# Mutating a minibinder against Entner-Doudoroff aldolase

The target is Entner-Doudoroff aldolase from Micrococcales.

Target sequence: MPSSFFETHLEAAPIIAILRGLSTPSTVELAQRCWEAGIRLVEVPAQSPAALDAITAAAEYADGITRFIGAGTICTAADTVAAHASGAQFLVSPGTFPDSIRAAAELKLPYLPGVGTATEMHTALSLGLHVQKLFPADSIRPQTIKTFAGPYPTVRLVAVGGVTPASAPDYLNAGALGVGVGNALSDERALREFSTLIPNR

Starting binder sequence: SELEKIEKKLEKLKKRLIKERGNSEEAQELIGYIDHIRRIARRLFNKVESGKLKDKEEFEKKKKAIEKLLENVAERVEKFLKSP

All structures and binding outcomes here are computational predictions, and none comes from an experiment.

## H36F

The binder mutation H36F sharply decreases predicted affinity relative to the starting design, our first template. H36 lies against the target's L52 and D53 and forms hydrogen bonds with D53 and S86. Phenylalanine keeps an aromatic ring but cannot make those bonds, which may be why the mutant cannot be reliably placed on the target.

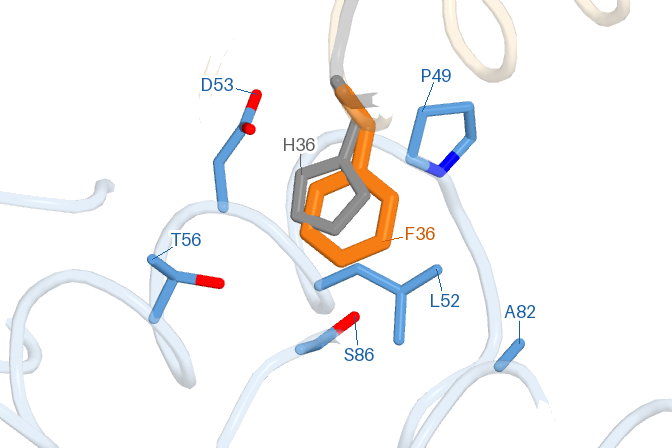
H36F overlaid on the template's pose, with the old side chain gray, the new one orange and target residues, including L52, D53 and S86, blue. The close-ups each come from a single predicted structure, whose polar contacts are dashed; the description keeps to bonds found in a majority of the models.

## Y33R, H36M and K68L

With Y33R, H36M and K68L, predicted affinity falls steeply. In the template, Y33 covers the target's P49 and L52, H36 supplies hydrogen bonds, and K68 rests on the target's V81. The mutant has no dependable binding geometry, so we cannot see which of these changes matters most.

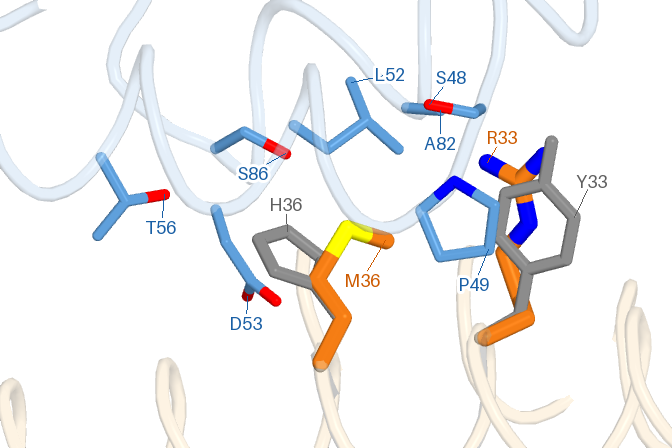
H36M and Y33R overlaid on the template's pose, near target residues P49, L52, D53 and S86.

## E25P, K68L and R76K

Combining E25P, K68L and R76K increases predicted affinity, and this mutant becomes the template. L68 meets the target's V81 as lysine did, now with a fully nonpolar side chain. Positions 25 and 76 make no lasting contact before or after, while the binder's R43 gains a salt bridge to the target's E60. No single mutation can take the credit.

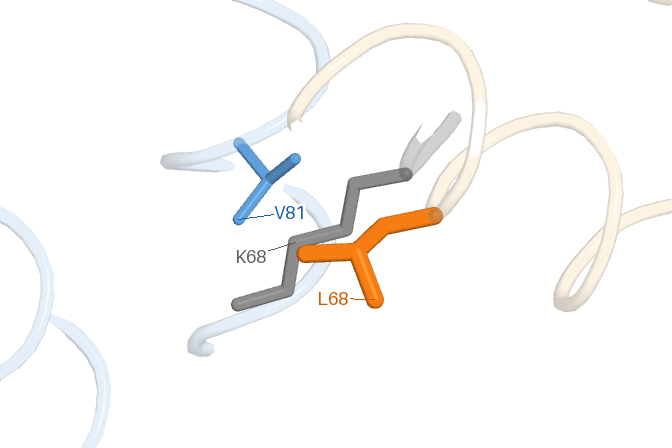
K68L beside the target's V81.

## N72V

N72V alone brings a large increase in predicted affinity and is carried forward. On the binder's third helix, asparagine only grazed the target's A78, whereas valine settles against it. A nonpolar side chain plausibly suits alanine's methyl group better than an amide does. Elsewhere, L69 gains packing with the target's A85, and Y33 loses it with the target's S48.

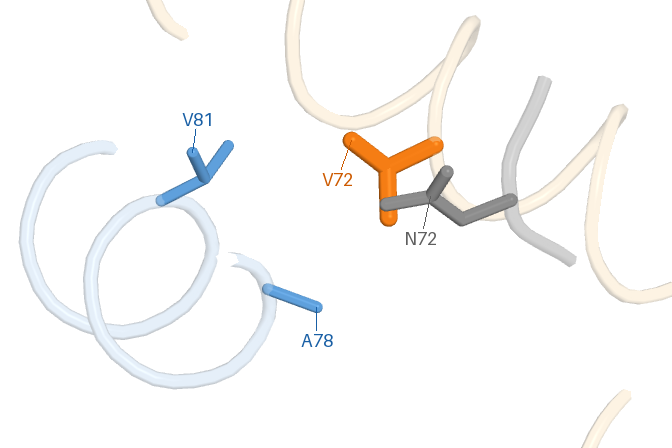
N72V with target residues A78 and V81.

## R39F, L68N and L69V

The mutant carrying R39F, L68N and L69V shows a large decrease in predicted affinity. F39 reaches the target's T56 but gives up arginine's salt bridge to D53. N68 scarcely meets the target's V81, and the shorter V69 loses V81 while keeping A82 and A85. Both the missing charge pair and the thinner packing may contribute.

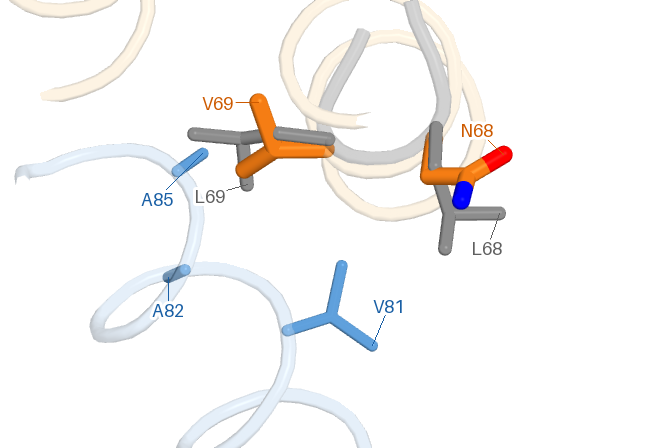
L69V and L68N with target residues V81, A82 and A85.

## H36V, R39Y and K76I

Together, H36V, R39Y and K76I greatly decrease predicted affinity, and the binder's placement becomes uncertain. K76 only skimmed the target's A78. The likelier cause is that the target's D53 loses both its hydrogen bond from H36 and its salt bridge from R39.

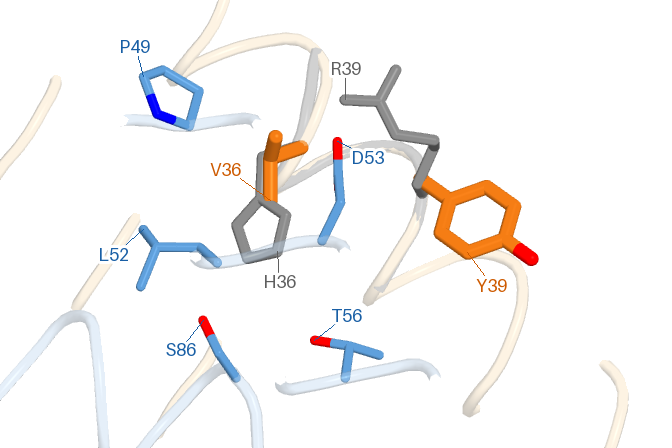
H36V and R39Y overlaid on the template's pose, near target residues L52, D53, T56 and S86.

## H36Y

H36Y decreases predicted affinity. Tyrosine still lies against the target's L52 and D53 and contacts S86, but it hydrogen-bonds to T56 instead of D53 and S86. The binder's I40 and R43 both lose contact with T56, and R43 loses its salt bridge, suggesting that the larger ring disturbs its neighbours on the second helix.

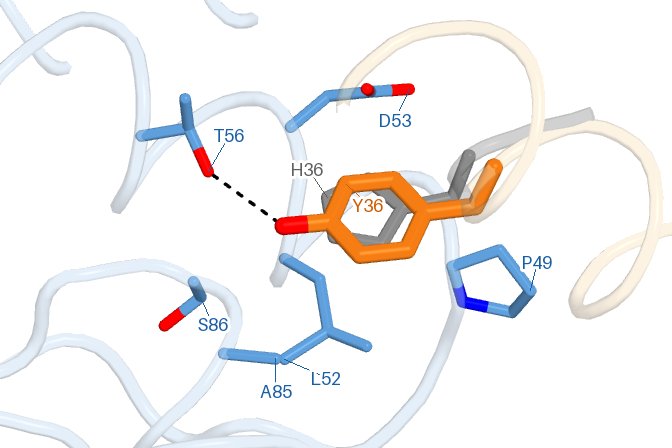
H36Y among target residues L52, D53, T56 and S86.

## G32R, L69D and V72I

After G32R, L69D and V72I, predicted affinity drops sharply, with no trustworthy model of the complex. L69 sat on the target's V81, A82 and A85, a nonpolar patch where burying aspartate should be costly. Arginine might also crowd the target's P49, which G32 just brushed, and the effect of I72 cannot be separated.

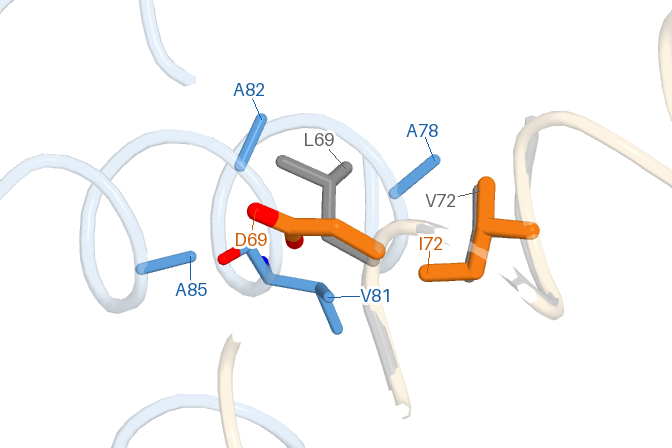
L69D and V72I overlaid on the template's pose, near target residues A78, V81, A82 and A85.

## K19R, L68A and L69F

With K19R, L68A and L69F, predicted affinity increases, and all three enter the template. F69 keeps the target's A82 and A85 and trades V81 for L52, so the larger ring appears to span two target helices. A68 retains little contact with V81, position 19 still has no stable partner, and Y33 regains the target's S48. F69 is the likeliest contributor, although it is not tested alone.

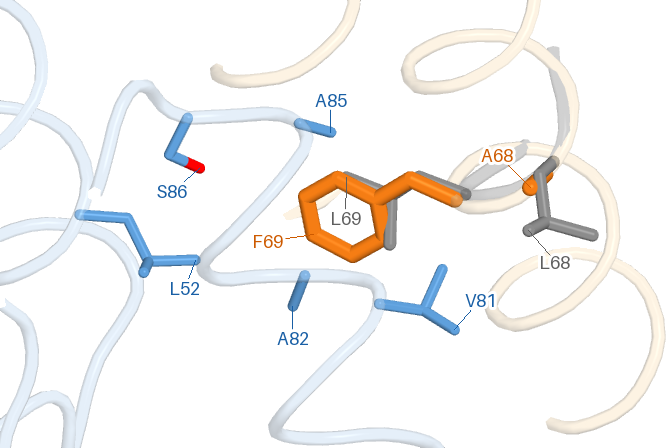
L69F and L68A with target residues L52, V81, A82 and A85.

## R43L, F69H and V72L

Introducing R43L, F69H and V72L decreases predicted affinity. L43 loses the salt bridge to the target's E60 and most of the contact with T56. The smaller, more polar H69 no longer reaches the target's L52. Since L72 keeps valine's partners, the target's A78 and V81, suspicion falls on the other two mutations.

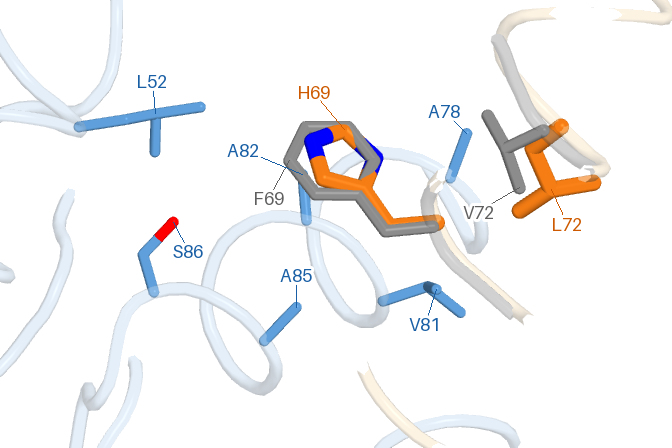
F69H and V72L with target residues L52, A78, V81, A82 and A85.

## R39A, I40R and K76P

R39A, I40R and K76P cause a steep decrease in predicted affinity and leave the binding mode unresolved. Each carries a chemical risk. Alanine removes the salt bridge to the target's D53, arginine puts a charge where I40 nestled against the target's T56 and A85, and proline may distort the binder's third helix.

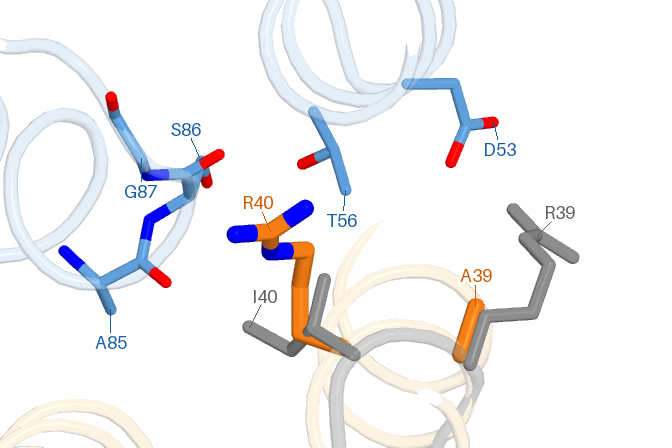
I40R and R39A overlaid on the template's pose, near target residues D53, T56 and A85.

## H36V, I40A and I66F

For H36V, I40A and I66F, the decrease in predicted affinity is large. V36 contacts the target's P49 and L52 but lacks histidine's hydrogen bonds, and A40 loses isoleucine's hold on the target's T56 and A85. F66 engages A85 more fully than I66 did, apparently without making up for those losses.

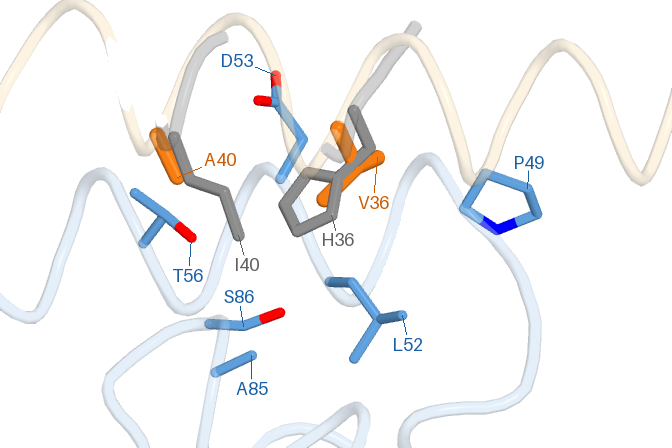
H36V and I40A with target residues P49, L52, D53, T56 and A85.

## K47G

K47G leaves predicted affinity essentially unchanged, and the template keeps its lysine. Glycine gives up the salt bridge to the target's E60 and forms nothing in its place. That bridge seems dispensable, perhaps because the binder's R43 also pairs with E60.

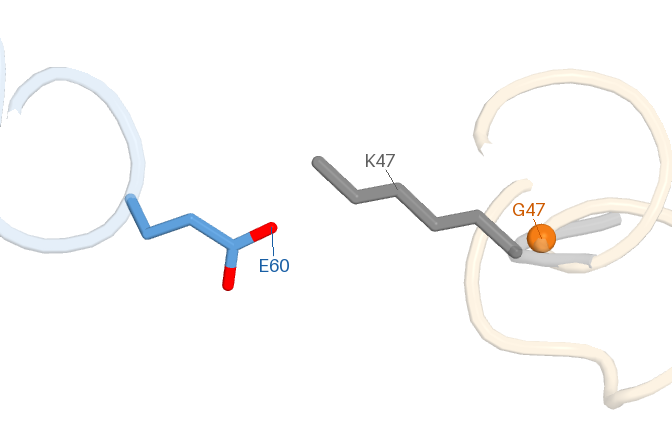
K47G beside the target's E60.

## G32V, Y33L and H36V

When G32V, Y33L and H36V are combined, predicted affinity decreases greatly. V32 gains packing against the target's P49, but L33 keeps only P49 of tyrosine's partners, and V36 makes only faint contacts. I40 shifts from the target's T56 to S86, and R43 loses its salt bridge. Losing histidine is again a likely cause.

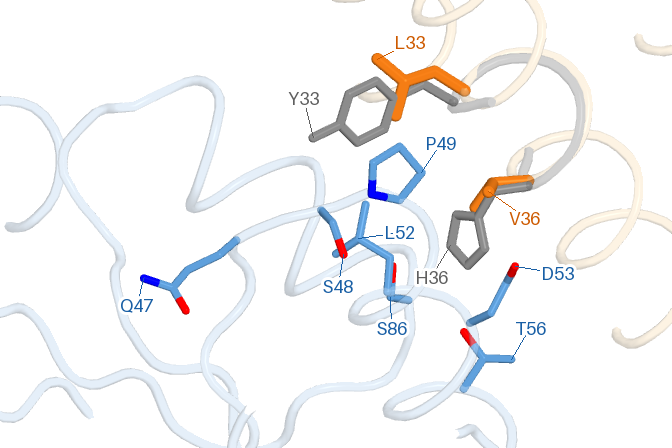
H36V and Y33L with target residues S48, P49, L52, D53 and S86.

## Y33M, H36V and F69I

Y33M, H36V and F69I send predicted affinity far below the template's, and no reliable bound arrangement emerges. All three original rings contacted the target's L52, so the mutant probably loses packing there along with the hydrogen bonds of H36.

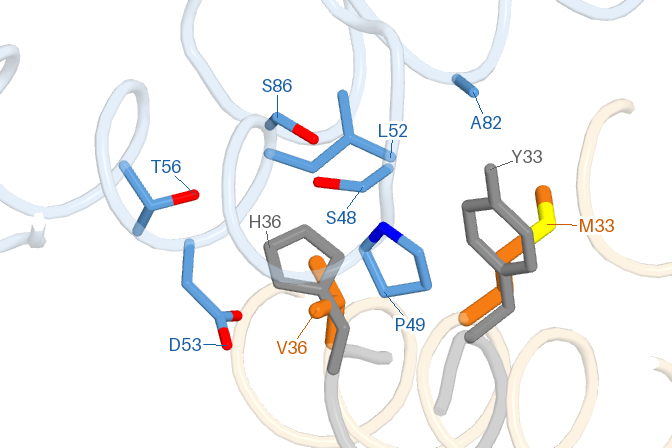
H36V and Y33M overlaid on the template's pose, near target residues P49, L52, D53 and S86.

## E29F, Y33L and I66V

With E29F, Y33L and I66V, predicted affinity holds about level, and the template stays. L33 loses the target's S48 and L52, while F29 covers S48 and P49, where glutamate only grazed P49. These changes may offset each other. V66, like isoleucine, hardly reaches the target's A85.

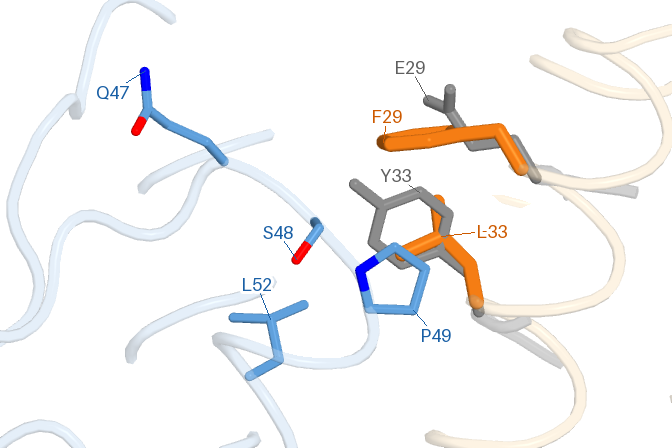
Y33L and E29F with target residues Q47, S48, P49 and L52.

## P25E, A68K and V72N

P25E, A68K and V72N restore three starting residues with little change in predicted affinity, and are not adopted. Position 25 still has no stable partner, K68 restores packing against the target's V81, and N72 largely lets go of A78 and V81. Given the earlier gain from N72V, the contacts do not fully explain this result. K68 may compensate, or valine may matter less once F69 is present.

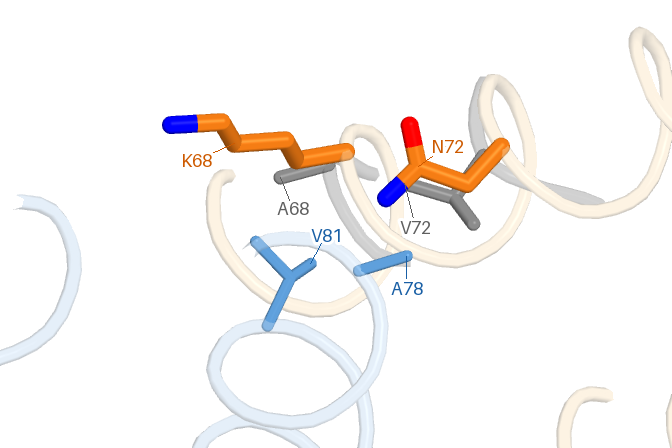
V72N and A68K with target residues A78 and V81.

## The final design and what the target wants

The best design is the template formed by K19R, L68A and L69F. It differs from the start by K19R, E25P, K68A, L69F, N72V and R76K, has much higher predicted affinity, and forms a confidently modelled interface.

Final sequence: SELEKIEKKLEKLKKRLIRERGNSPEAQELIGYIDHIRRIARRLFNKVESGKLKDKEEFEKKKKAIEAFLEVVAEKVEKFLKSP

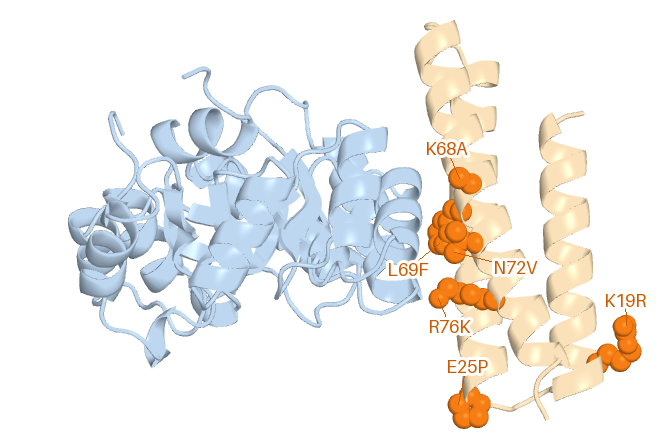
The final complex, with the target pale blue, the binder pale orange and side chains that differ from the start as orange spheres.

On the binder's second helix, the predictions favor histidine at 36, hydrogen-bonded to the target's D53 and S86. Every mutant that replaces it loses predicted affinity, including two single mutants. They also favor keeping R39 and R43 opposite the target's acidic D53 and E60, and nonpolar I40 against its T56 and A85, although this evidence comes from combined mutations. Y33 covers the target's S48, P49 and L52, but leucine is tolerated there in a mutant that also carries F29. K47 appears optional.

On the third helix, the predictions favor nonpolar packing: F69 across the target's L52, A82 and A85, with the binder's A65 also resting on A85. V72 suits the target's A78 and V81, though its benefit seems to depend on the surrounding sequence, and position 68 accepts varied side chains.

The changes to avoid, by these predictions, are replacing H36 and, less certainly, removing the arginines at 39 and 43, or putting a charged or smaller side chain at 40 or 69.